# Reshaping a helical minibinder against DCAMKL1

A tryptophan near the end of the target chain offers a broad aromatic face at the edge of a site built mostly from loops. The target is a domain of the human serine/threonine-protein kinase DCAMKL1, and the 67-residue binder meets it with two helices.

Target sequence: GSSGSSGKKAKKVRFYRNGDRYFKGIVYAISPDRFRSFEALLADLTRTLSDNVNLPQGVRTIYTIDGLKKISSLDQLVEGESYVCGSIEPFKKLEYTKNVNPNWSVNVKTSGPSSG

Starting binder: NQEQIEKALYILYRAYDRLEWLEEVEEKAKQQGASSETIRQIEQWIQMLQRQIKKYKKLLKKYLAAQ

This is the structural model for those sequences.
């Protein structure tokens, strides 16, 4: 490896699932070396974000966090921004960056004091 | 064990929430004349959610009985 190589640094962006108020988002490092095309990114997001409840038709659309714009190329992604991944359904406006933890999941008080 | 119970509850809660939303989406799509393929895809998702709900209700009952 060469020292001091100039970096086209990967853009770090966060992806949410459309309509999923409980998902904390996942950070992706986006660069041409990691994803050779927008379609490659969509395929990887499908593998990462789909589960037994979400996105059975795969990720087909990436929205800006406010839902006003669709992303159609890797160049449109902006460092530090958040995006919403959807499929066949319309965009659902949510406060994606504010996680909602169901109270039933914490009624056991599983968090101990911080170590110390 | 209790971790399995909490996971099942979390999946059930999310599945019911998504099902309610998708039923609204389907109703509006039909009213707006969406294509048959779009309606079929929405219905397939709804059916998947119903299967997940049935599965995790059964698992939850089993886990609670073993507690």
């Amino acid at each position: 490896g060469s020292s001091g190589s100039s970096g086209k640094k990967a853009k770090k962006v966060r992806f949410y699932r459309n309509g999923d108020r409980y998902f904390k988002g996942i950070v992706y490092a986006i660069s041409p070396d990691r994803f050779r095309s927008f379609e490659a990114l969509l395929a990887d997001l499908t593998r990462t974000l789909s589960d037994n409840v979400n996105l059975p038709q795969g990720v087909r659309t990436i929205y800006t966090i406010d839902g006003l714009k669709k992303i159609s190329s890797l160049d449109q992604l902006v460092e530090g921004e958040s995006y919403v991944c959807g499929s066949i359904e319309p965009f659902k406006k949510l406060e994606y960056t504010k996680n909602v933890n169901p109270n039933w999941s914490v009624n056991v008080k599983t968090s101990g004091p911080s170590s110390g | 064990n209790q971790e399995q119970i909490e996971k099942a509850l979390y999946i059930l809660y999310r599945a019911y929430d998504r099902l309610e939303w998708l039923e609204e989406v389907e109703e509006k799509a039909k009213q707006q004349g969406a294509s048959s393929e779009t309606i079929r895809q929405i219905e397939q998702w709804i059916q998947m959610l119903q299967r997940q709900i049935k599965k995790y209700k059964k698992l939850l009952k089993k886990y609670l009985a073993a507690q």

Every structure and every gain or loss in binding described here comes from computation, with no measurement to confirm it. Each mutant is built on, and compared with, the working design, meaning the best binder so far. Swaps always refer to binder residues.

## 1. L9F

L9F, in helix 1, is predicted to leave the stability of the complex about unchanged. Leucine rests against target W104, whereas phenylalanine finds no lasting partner, and the salt bridge from binder R14 to target D51 disappears. Neither contact seems decisive here. The starting binder remains the working design.

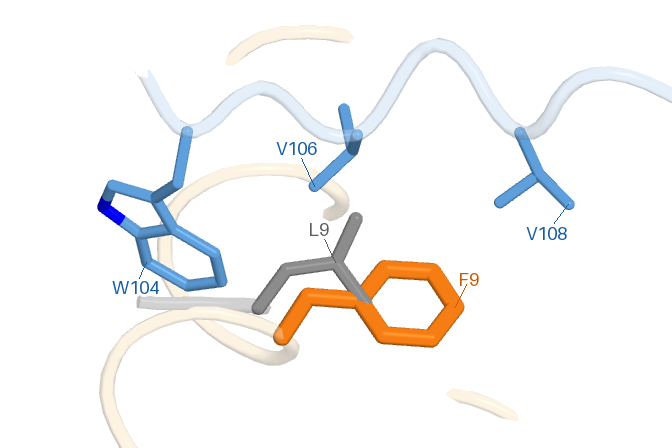
L9F near target W104, V106 and V108, with the old side chain gray, the new one orange and target residues blue. Only one of the repeated predictions is pictured each time, with dashes for its possible hydrogen bonds; the discussion ignores those that don't recur across predictions.

## 2. W21E

W21E is predicted to destabilize the complex severely. The helix 1 tryptophan lies against target N18, G19, E89 and K92, and the mutant cannot be placed reliably. Glutamate probably covers too little of this surface, and its charge may repel target E89.

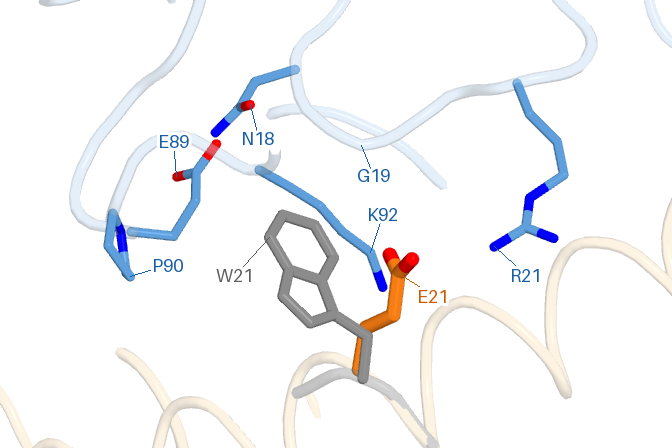
W21E laid onto the earlier pose, beside target N18, G19, E89 and K92.

## 3. Y13V+Y56S

Y13V+Y56S has essentially no predicted effect on stability and is not kept. In helix 1, valine gives up tyrosine's hydrogen bond to target Y22 and its contact with P102, but still meets target Y22 and W104. In helix 2, binder Y56 only grazes target N52, so serine has little to lose. A smaller hydrophobic side chain appears sufficient at position 13.

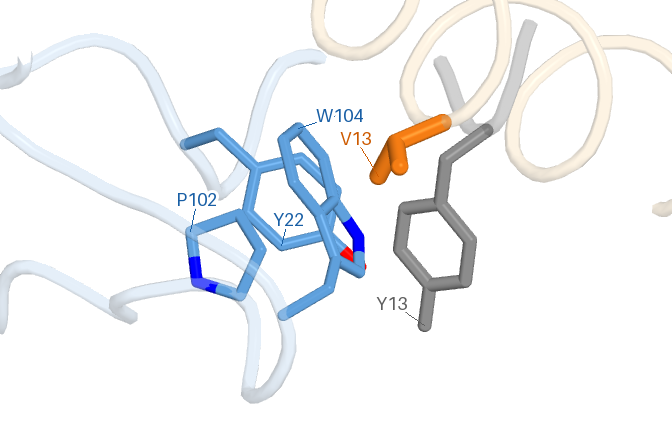
Y13V with target Y22, P102 and W104.

## 4. W21K+W45G

For W21K+W45G, the prediction is a large destabilization. Binder W45, in helix 2, hydrogen-bonds to the backbone of target V53 and lies against N54, P56 and E89. With both tryptophans replaced, no dependable binding arrangement emerges. Lost aromatic surface is a likely cause, though the two effects cannot be separated.

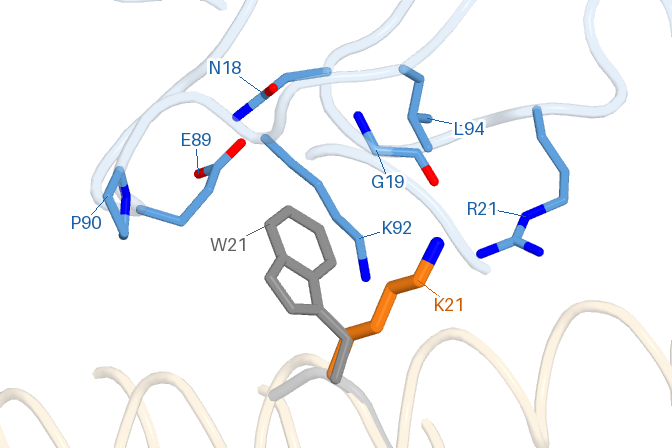
W21K laid onto the earlier pose, near target N18, G19, E89 and K92.

## 5. W45I+L49W

Together, W45I+L49W are predicted to destabilize the complex. Both original residues engage target V53, W45 through a backbone hydrogen bond and L49 through packing. Isoleucine's side chain cannot donate that bond, and a tryptophan one turn along apparently does not compensate, although the mutant's placement is uncertain.

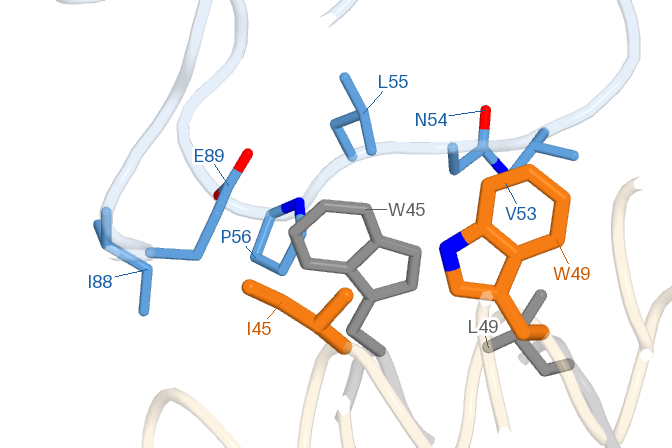
W45I+L49W beside target V53, N54, P56 and E89.

## 6. L9Q+M48V

The complex is expected to be less stable with L9Q+M48V. Binder L9 touches target W104, while M48 in helix 2 reaches across target N52, V53 and P56. The new contacts are unresolved. Short, branched valine may lack methionine's reach, but the polar glutamine could also contribute.

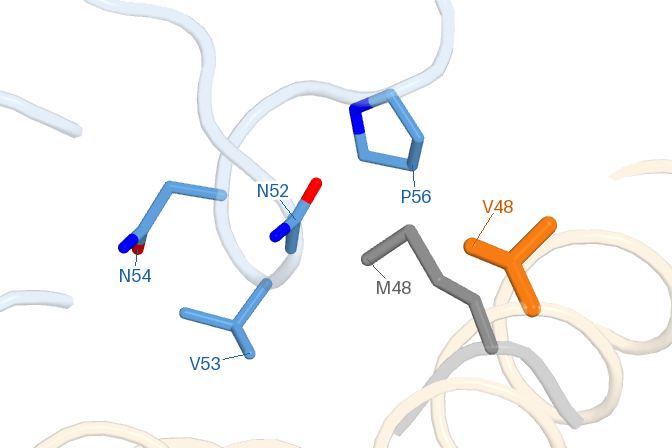
M48V with target N52, V53, N54 and P56.

## 7. A15P+Q52E

A15P+Q52E is predicted to destabilize the complex. Binder A15 brushes target V53, and binder Q52 hydrogen-bonds to target N52. The mutant has no trustworthy docked structure. Proline may distort helix 1, and glutamate removes a hydrogen-bond donor from helix 2, so either could be responsible.

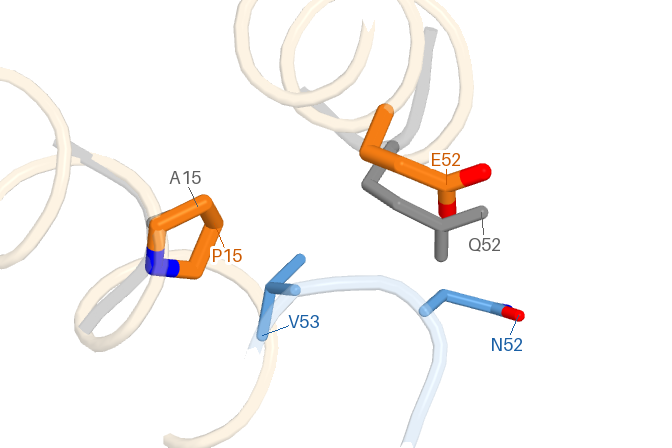
A15P+Q52E near target N52 and V53.

## 8. L49F

A steep drop in predicted stability follows L49F. Leucine sits against target V53, while the phenylalanine mutant cannot be positioned with confidence. The space may be too tight for an aromatic ring, which would also fit the loss with the pair containing L49W.

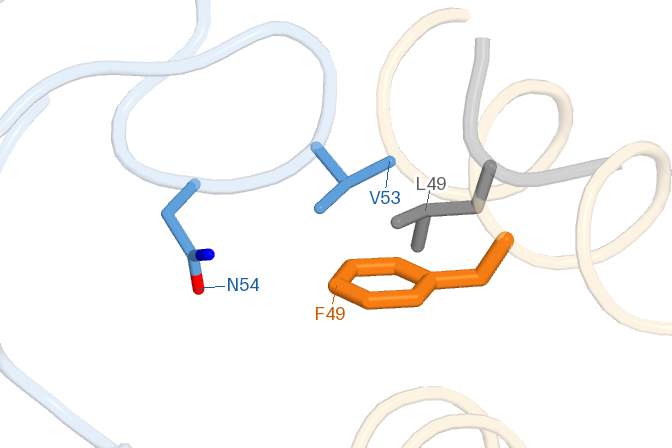
L49F beside target V53 and N54.

## 9. V25S

V25S, in helix 1, is predicted to stabilize the complex greatly. Valine presses on target P90, whereas serine only skims E89 and P90. The gains appear elsewhere: binder R18 hydrogen-bonds to the backbone of target G19 and meets D20, and binder E24 forms a salt bridge with target K92.

The smaller side chain may let the helix settle more favorably against these loops, a reason to look beyond the swapped residue when judging a change. This mutant becomes the working design.

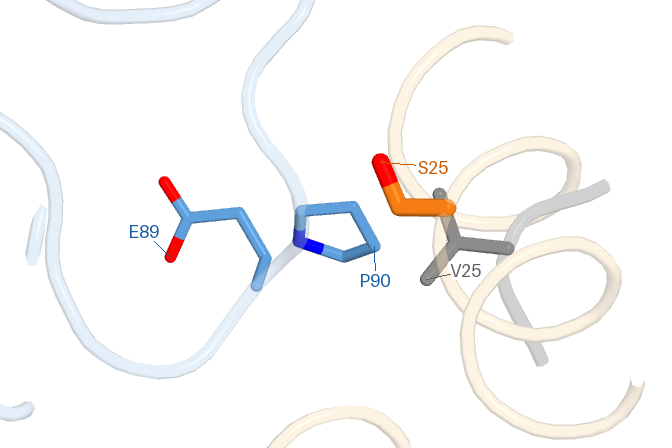
V25S with target E89 and P90.

## 10. W45L

With W45L, the complex is predicted to be much less stable. In the working design, tryptophan spans target N54, L55, P56 and E89 while bonding to the V53 backbone. The mutant's position is unclear. Like isoleucine and glycine, leucine lacks both the broad ring and its NH donor, suggesting that hydrophobicity alone is not enough here.

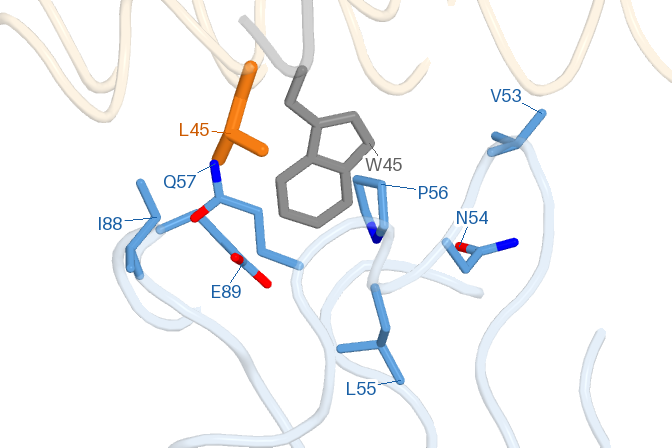
W45L among target V53, N54, L55, P56 and E89.

## 11. Y13P+E24Q

Y13P+E24Q is predicted to destabilize the complex sharply. Proline loses tyrosine's hydrogen bond to target Y22 and its packing with W104, and neutral glutamine ends the salt bridge to target K92. Binder K28 and A29 also leave target P90, although binder S25 now meets it and I11 reaches target V53. Since valine seems tolerated at position 13, helix disruption by proline is plausible, but the lost charge pair may matter too.

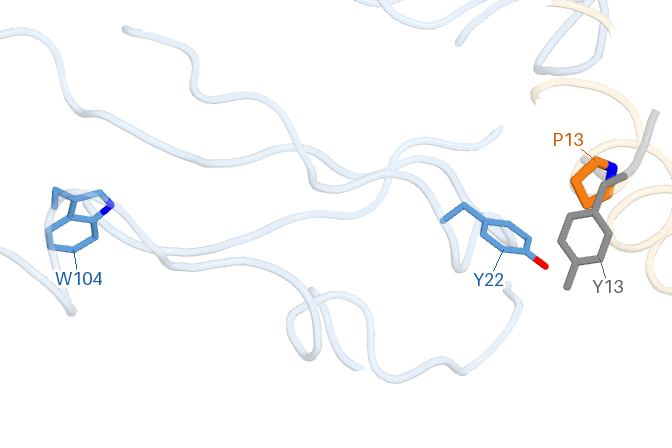
Y13P beside target Y22 and W104.

## 12. A29Y

A29Y, late in helix 1, is predicted to destabilize the complex. Alanine touches target P90; tyrosine keeps that contact, adds E89 and hydrogen-bonds to the I88 backbone. Meanwhile, binder E24 loses its salt bridge to target K92, and binder K28 and T38 part from target P90 and I88, respectively. These losses may outweigh the new bond, and the swap is set aside.

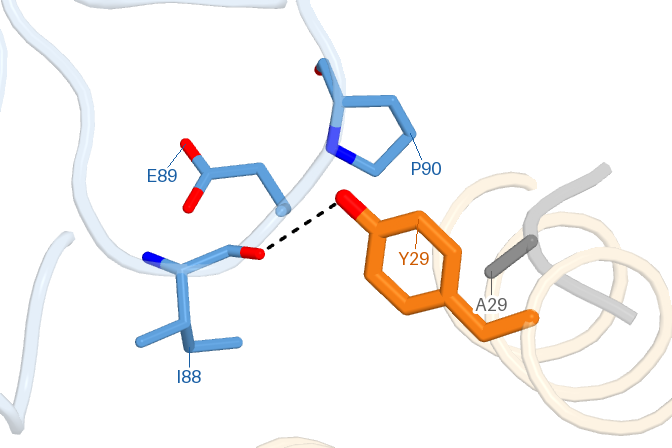
A29Y with target I88, E89 and P90.

## 13. W21L

W21L brings a large predicted destabilization. Tryptophan bridges two target loops, touching N18 and G19 on one and E89 and K92 on the other. The leucine mutant finds no convincing placement. Charged and aliphatic replacements alike fare poorly, which points to a need for the large, flat ring.

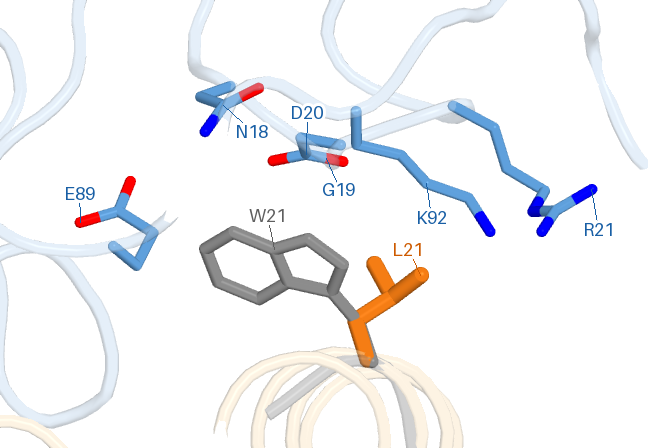
W21L laid onto the earlier pose, with target N18, G19, E89 and K92.

## 14. I42L+M48D

The helix 2 pair I42L+M48D is predicted to destabilize the complex strongly. Binder I42 contacts target I88 and E89, and binder M48 covers target N52, V53 and P56. The replacements cannot be located reliably. Burying aspartate against valine and proline would probably be costly, though the altered shape at position 42 may add to the loss.

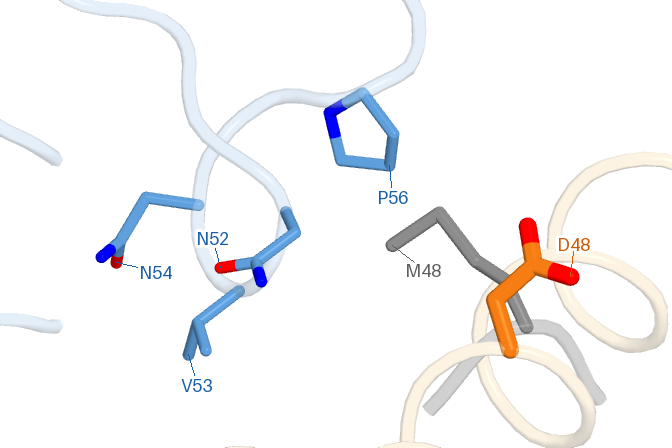
M48D near target N52, V53, N54 and P56.

## 15. E6K+R18Q

E6K+R18Q, both in helix 1, is predicted to stabilize the complex. Binder E6 has no regular partner, but lysine lies against target W104, and aromatic faces generally suit its long, cationic side chain. Binder R18 hydrogen-bonds to target N54 and the backbone of N18 and G19, whereas glutamine touches this region only lightly.

Nearby, binder Y10 gains packing with target Y22, and binder R14 with target D20 and V53, while binder W21 leaves target N18, G19 and E89. Neither swap can take sole credit for this rearrangement. Both join V25S in the working design.

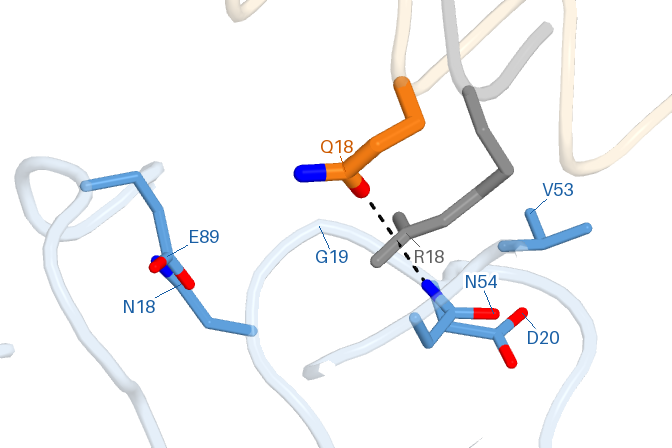
R18Q among target N18, G19, D20, V53, N54 and E89.

## 16. A29Y

On the updated working design, A29Y is predicted to stabilize the complex. Here alanine has no persistent target contact. Tyrosine reaches target P90 and hydrogen-bonds to the I88 backbone, with no contacts lost elsewhere. That absence of a trade-off may explain the contrast with mutant 12: a swap's value depends on its background. A29Y is carried forward.

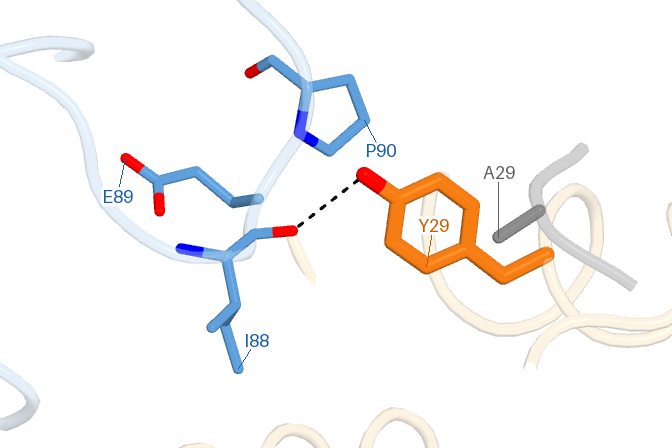
A29Y beside target I88, E89 and P90.

## 17. Q18F

Predicted stability falls substantially with Q18F. Glutamine only brushes target N18, G19, V53 and N54, while phenylalanine presses against G19 and E89. Binder R14 gains a salt bridge to target D20 and binder W45 meets target N54, but binder A15 loses target V53. These contacts do not readily explain so large a loss; the ring may shield polar groups from water without bonding to them. Glutamine stays.

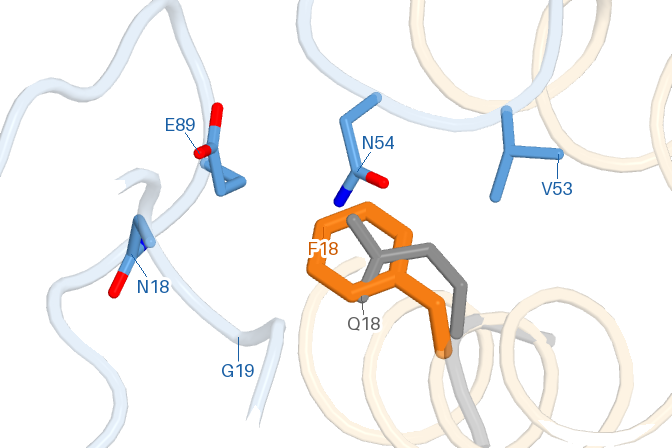
Q18F with the old binder laid onto the new pose, near target N18, G19, V53, N54 and E89.

## The resulting design

The best design is mutant 16, carrying E6K+R18Q+V25S+A29Y. Its complex is predicted to be far more stable than the starting one, and its interface is modelled with confidence.

Final binder: NQEQIKKALYILYRAYDQLEWLEESEEKYKQQGASSETIRQIEQWIQMLQRQIKKYKKLLKKYLAAQ

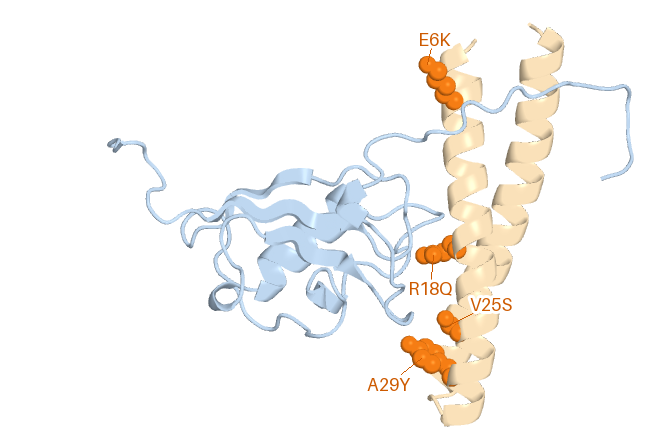
The final complex, with the target pale blue, the binder pale orange and side chains that differ from the start as orange spheres.

## What this target wants from a binder

The predictions favor two tryptophan anchors. In the final model, binder W21 lies on target P90, F91 and K92, and binder W45 on target P56, Q57, I88 and E89, each also hydrogen-bonding to target backbone. Along the target's N52 to P56 loop, they favor leucine at binder position 49 and, on evidence from paired swaps only, methionine at 48.

Around the anchors, they favor a small serine at position 25 and the combination of lysine at 6 with glutamine at 18. With that pair present, tyrosine at 29 adds a useful reach to the backbone of target I88. Binder R14 and D17 form salt bridges with target D51 and R21, though no swap tests their worth. Positions 9 and 13 appear to accept some hydrophobic variation.

The predictions argue against replacing either anchor or placing phenylalanine at 18 or 49. Less directly, they disfavor proline within helix 1 and a negative charge at 48.